Side-chain changes in a minibinder against an alphaproteobacterial HIT domain-containing protein

The site on this HIT domain-containing protein from Alphaproteobacteria posed a problem of mixed chemistry. Hydrophobic side chains lay among acidic and basic ones across strands, helices and loops, so a binder had to cover nonpolar surface while accommodating the charges beside it. All structures and binding effects described here were inferred by computation, and none was measured.

Target sequence: MPDFKPDFNLDPKLEKDSFLSDVFDEIQIRTINDSRYIWFILVPAIPQLKEWHDLPPALEAKLLHLTRNLSQFLSQTLHTDKINIAALGNIVSQFHLHIIARHKGDASWPNPVWGDGIATALEKDEFHARQKLISDFHKYLSNVNA

Starting binder sequence: QESSEDSEEDKYILEKIEELAKEFEEYIENKKAISEKEFEQLFLDFRRKTDNAEINSLLQDIYYEFYQARRKKAQ

The 75-residue binder met the target through its second and third helices and the loop between them. Each mutant was made from, and compared with, the best design so far, called the template.

Mutant 1 combined Q41E, R48N and Y67V. Binder Gln41 had touched target Pro2, Asp3 and Phe4, Arg48 had paired with target Asp3, and Tyr67 had lain against target Lys16, Ser18, Phe19 and Asn33. Under these changes, predicted binding was worse. Glu41 only grazed Phe4, Asn48 made no steady contact, and Val67 kept only Phe19. Lost packing and polar contacts probably both contributed.

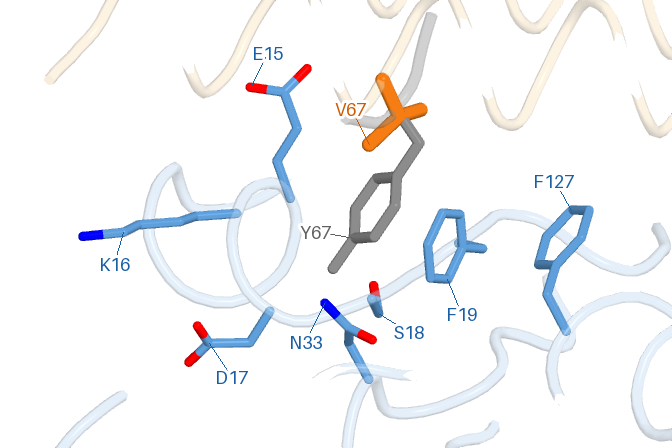
Y67V near target Lys16, Phe19 and Asn33, with the old side chain in gray, the new one in orange and target residues in blue. These views use one predicted model apiece and draw its polar contacts as dashes; the description keeps to bonds found in a majority of the models.

Mutant 2 carried R48W and E65I. Besides its salt bridge, binder Arg48 had hydrogen-bonded to the backbone of target Val23, while Glu65 had scarcely reached target Lys124. The pair was evaluated for its effect on binding, and the prediction was unfavorable. Trp48 lay against target Asp22, Ser135 and His138, and Ile65 had no stable partner. The added packing apparently did not replace a positive charge in this acidic neighborhood.

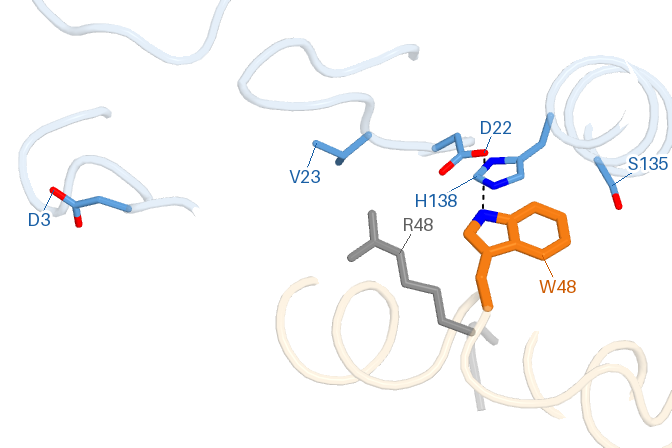
R48W with target Asp3, Asp22, Val23, Ser135 and His138.

Mutant 3 introduced E40R and L44G. Binder Glu40 had formed a salt bridge with target Arg30, and Leu44 had nestled among target Asp3, Phe4, Leu20 and Val23. For binding, the changes were predicted to be strongly detrimental. Arg40 still touched Leu20 but lacked the bridge, and Gly44 made no lasting contact. Charge repulsion, lost hydrophobic packing and glycine's weak helix propensity were all plausible causes.

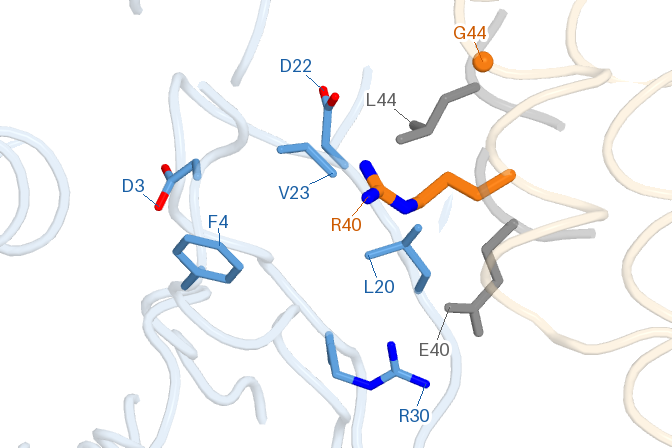
E40R and L44G with target Phe4, Leu20, Val23 and Arg30.

Mutant 4 joined Q41E, at the contact with the target's N-terminus, to Y63F and Y64H. Binder Tyr63 had touched target Phe19, Leu20 and Phe127, and Tyr64 had covered target Glu123, Lys124 and Phe127. Under this combination, modelled binding was far worse. Glu41 disengaged, Phe63 kept only Phe127, and His64 kept Lys124 and Phe127. Both tyrosines' hydrogen bonds to the target backbone disappeared, and the accumulated losses may have explained the drop.

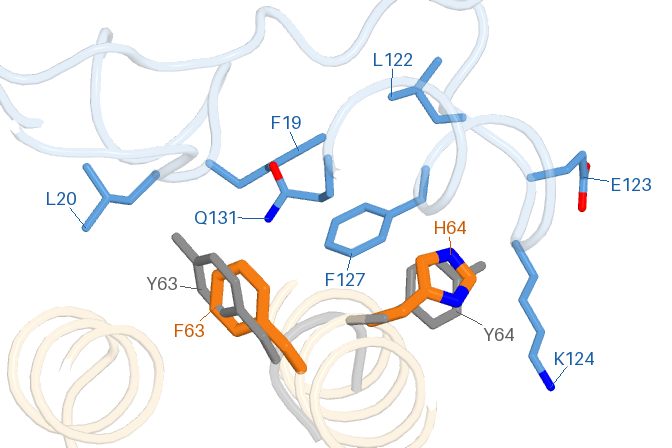
Y64H and Y63F with target Phe19, Leu20, Lys124 and Phe127.

Mutant 5 carried K37E and Y64D. Binder Lys37 had hydrogen-bonded to the backbone of target Lys5, Pro6 and Phe8, while Tyr64 had rested on the target helix bearing Phe127. The computed effect on binding was highly unfavorable. No reliable bound arrangement emerged, so new contacts could not be assigned. A carboxylate would be expected to replace neither lysine's hydrogen-bond donation nor tyrosine's broad ring.

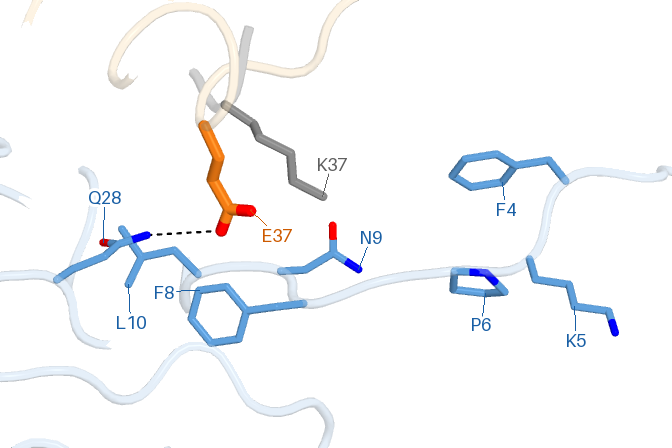
K37E with target Phe4, Lys5, Pro6 and Phe8.

Mutant 6 paired Y63F with Y67V. Binder Tyr63 had hydrogen-bonded to the backbone of target Leu20, and Tyr67 to target Asn33 and the Lys16 backbone. For predicted binding, the pair was detrimental. Phe63 touched target Leu20 and Phe127, and Val67 touched target Phe19, but those hydrogen bonds were gone, as were binder Arg70's bonds to the target backbone. Valine was probably too short to stand in for tyrosine, although it was not tested alone.

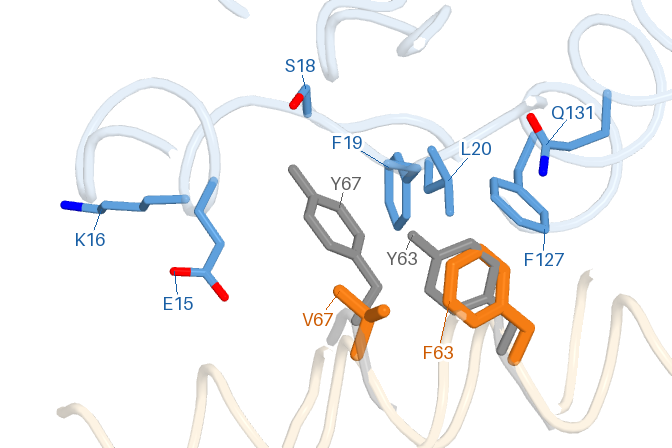
Y67V and Y63F with target Lys16, Phe19, Leu20 and Phe127.

Mutant 7 reversed two charges with E36R and E40R. Binder Glu36 had sat against the like-charged target Glu15, and Glu40 had paired with target Arg30. Under these reversals, binding was predicted to be far worse, and the binder could not be placed with confidence. Since arginine at 36 might have suited Glu15, suspicion fell on E40R, which had also accompanied the large loss in mutant 3.

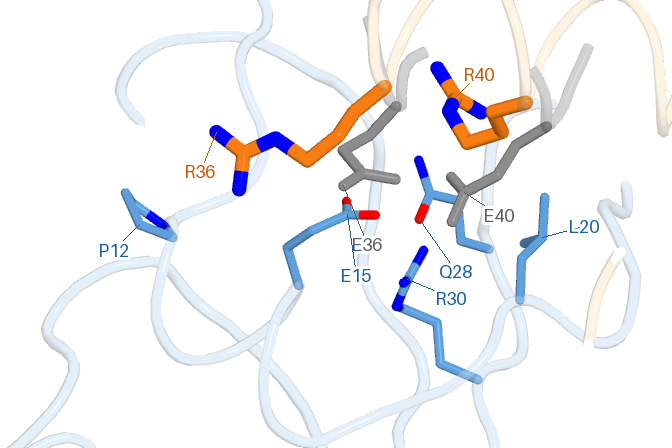
E40R and E36R with target Glu15, Leu20 and Arg30.

Mutant 8 introduced Q41V and S57L. Binder Gln41 had hydrogen-bonded to target Asp3, and Ser57 had brushed target His128. The changes were assessed for their effect on binding, and the computed call was unfavorable. Val41 touched only target Phe4, while Leu57 settled against His128 and binder Gln60 lost its contact there. Leucine seemed merely to exchange one contact for another.

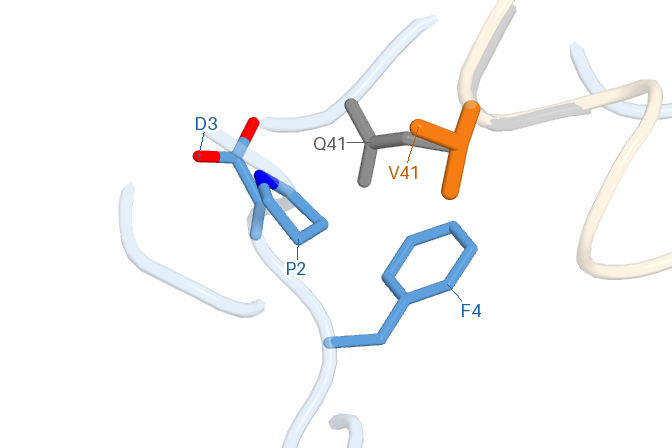
Q41V with target Pro2, Asp3 and Phe4.

Mutant 9 combined Q41H, L44I and Q60W. Binder Gln41 and Leu44 had both touched target Asp3 and Phe4, and Gln60 had hydrogen-bonded to target Gln131. For binding, the set was modelled as detrimental. His41 and Ile44 lay on the target strand around Leu20, and binder Arg48 lost its bridge to Asp3. Trp60 reached target Phe127 but made no hydrogen bond, suggesting that extra bulk did not repay the polar losses.

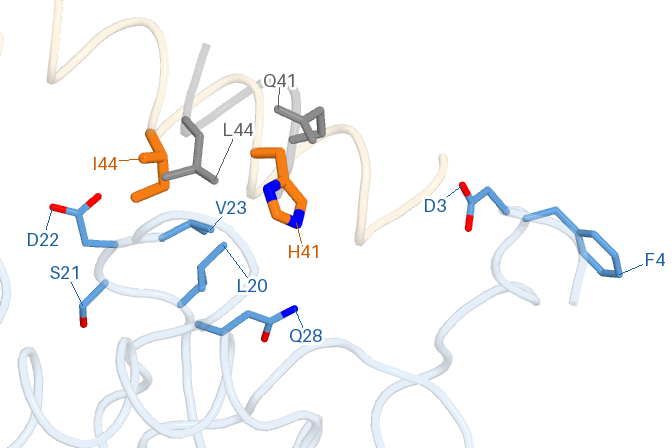
L44I and Q41H with target Asp3, Phe4, Leu20, Ser21 and Asp22.

Mutant 10 carried L44R, D61S and Y64W. Binder Leu44 had occupied the hydrophobic patch around target Leu20, Asp61 had hydrogen-bonded to target His128, and Tyr64 had covered target Glu123, Lys124 and Phe127. Under these changes, computed binding was worse. Arg44 retained only target Val23 and Ser61 lost the hydrogen bond, whereas Trp64 preserved the packing. The first two changes were therefore the likelier causes.

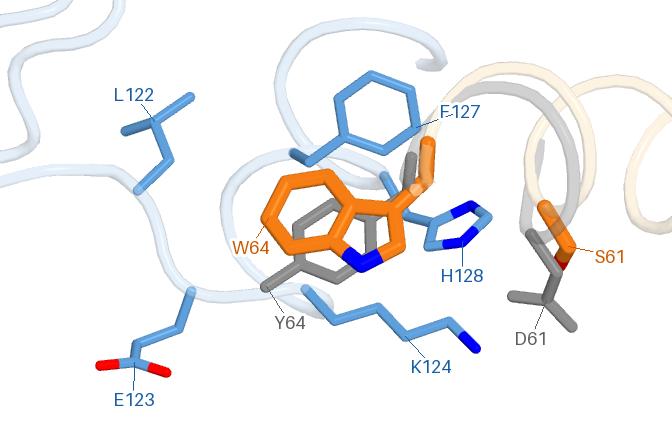
Y64W and D61S with target Glu123, Lys124, Phe127 and His128.

Mutant 11 comprised E36D, L44T and Y63W. Binder Glu36 had touched target Glu15, Leu44 the target's hydrophobic patch, and Tyr63 target Phe19, Leu20 and Phe127. Evaluation gave an unfavorable prediction for binding. Asp36 remained near a like charge, Thr44 hardly reached the patch, and Trp63 lost Phe19 but kept the bond to the Leu20 backbone. Threonine may have been too small and polar for its surroundings.

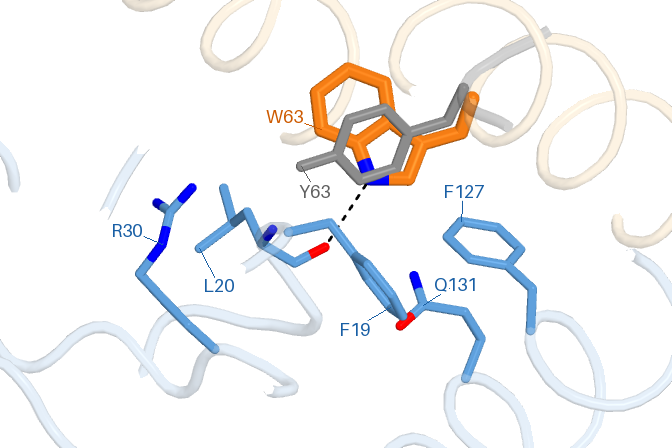
Y63W with target Phe19, Leu20 and Phe127.

Mutant 12 paired Q41E with R47L. Binder Gln41 had hydrogen-bonded to target Asp3, and Arg47 had engaged target Asp22 and the Ser21 backbone. For predicted binding, the pair was beneficial, and this mutant became the template. Glu41 had no steady contact and Leu47 only grazed Ser21, so the local contacts did not explain the gain. The binder may have seated differently, since its Gln60 now reached target Phe127 and its Tyr64 added target Phe19 and the Leu122 backbone.

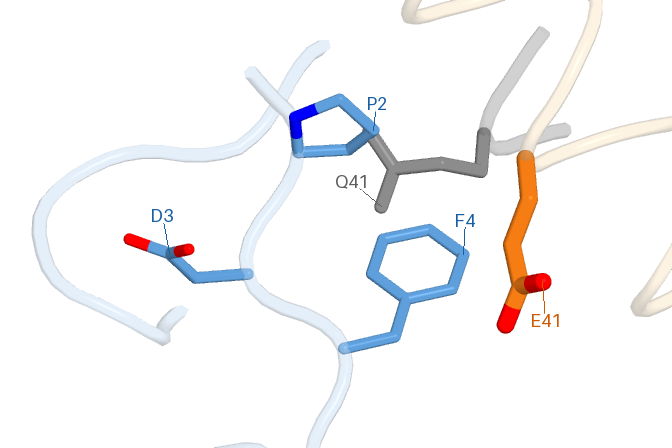
Q41E with target Pro2, Asp3 and Phe4.

Mutant 13 added L44I and E54A. In the new template, binder Leu44 had rested on target Val23, and Glu54 had had no regular partner. Under these changes, predicted binding was essentially unaffected, and neither was kept. Ile44 touched target Leu20, Asp22 and Val23, while Ala54 stayed out of contact. The patch appeared to tolerate another aliphatic residue of the same size.

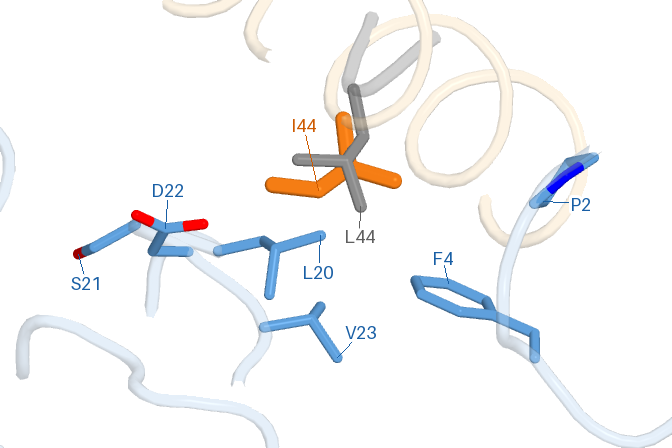
L44I with target Leu20, Asp22 and Val23.

Mutant 14 combined E36A, Q60N and Y63F. Binder Glu36 had abutted target Glu15, Gln60 had hydrogen-bonded to target Gln131, and Tyr63 to the target Leu20 backbone. The set was evaluated for binding, the prediction was favorable, and all three changes entered the template. Ala36 touched Glu15 without a like charge, Asn60 lay against target Phe127, His128 and Gln131, and Phe63 kept only Phe127. Relief of repulsion may have outweighed the lost hydrogen bonds, but no mutant isolated that effect.

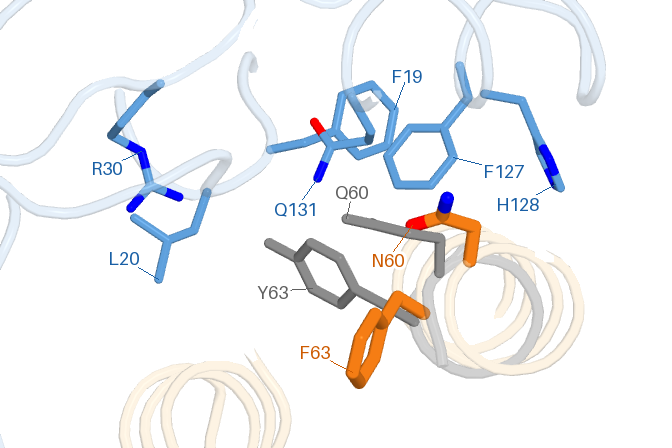
Q60N and Y63F with target Leu20, Phe127, His128 and Gln131.

Mutant 15 introduced F43Y, S57A and Y64W. Binder Phe43 had touched target Leu20 and Ser21, Ser57 had skimmed target His128, and Tyr64 had bonded to the backbone of target Leu122 and Lys124. For modelled binding, the changes were roughly neutral, and the template was retained. Tyr43 traded its packing for a hydrogen bond to target Gln131, Ala57 remained marginal, and Trp64 traded backbone bonds for wider packing. These exchanges may have cancelled out.

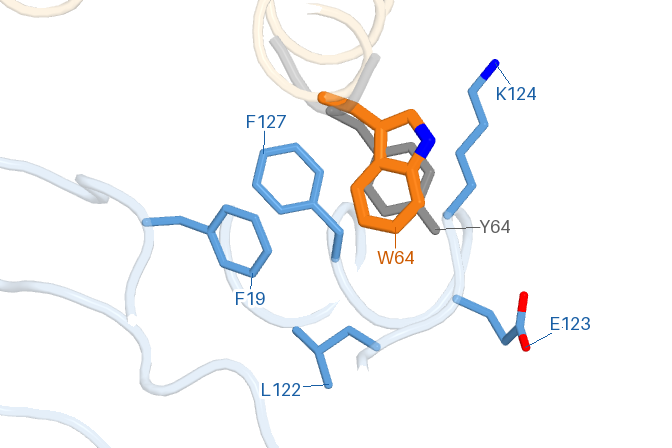
Y64W with target Leu122, Glu123, Lys124 and Phe127.

Mutant 16 paired N60D with Y64W. Binder Asn60 had touched target Phe127, His128 and Gln131, and Tyr64 had covered target Glu123, Lys124 and Phe127. Under this pair, predicted binding was far worse. Trp64 packed broadly, but Asp60 kept only Gln131, and binder Phe43 lost target Leu20 and Ser21. Because Y64W had been tolerated in mutant 15, albeit with other changes, the cost of burying a charge at 60 was the likelier explanation.

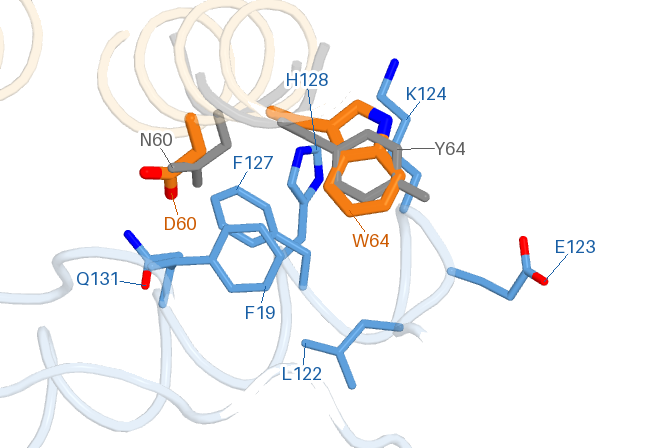
Y64W and N60D with target Phe19, Phe127, His128 and Gln131.

The best design overall was mutant 14, which carried E36A, Q41E, R47L, Q60N and Y63F. It was predicted to bind better than the starting design, with a confidently modelled interface.

Final binder sequence: QESSEDSEEDKYILEKIEELAKEFEEYIENKKAISAKEFEELFLDFLRKTDNAEINSLLNDIFYEFYQARRKKAQ

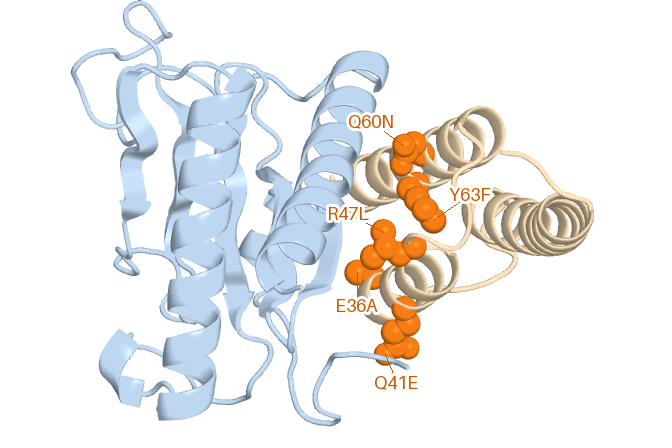
The final complex, with the target in pale blue, the binder in pale orange and side chains that differ from the start as orange spheres.

Taken together, the predictions favored a hydrophobic center with matched polar groups around it, although every preference was inferred from changes made in combination. On the binder's second helix, they favored lysine at 37 for the backbone of target Pro6 and Phe8, glutamate at 40 for target Arg30, and leucine or isoleucine at 44 for target Leu20 and Val23. Arginine at loop position 48 suited the nearby acids, pairing with target Asp22 in the final design. On the third helix, they favored a neutral amide at 60, phenylalanine at 63 and tyrosine or tryptophan at 64, all around target Phe127, with tyrosine at 67 over target Phe19. Binder Asp61, Glu65 and Arg70 supplied polar partners for target His128, Lys124 and Glu15, respectively.

Alanine at binder position 36 appeared to suit target Glu15, and the original polar contacts at 41 and 47 seemed dispensable. The predictions argued against reversing the binder's charge at 37 or 40, placing aspartate at 60 or 64, putting a small or charged residue at 44, replacing arginine at 48, and shrinking the side chains at 64 or 67.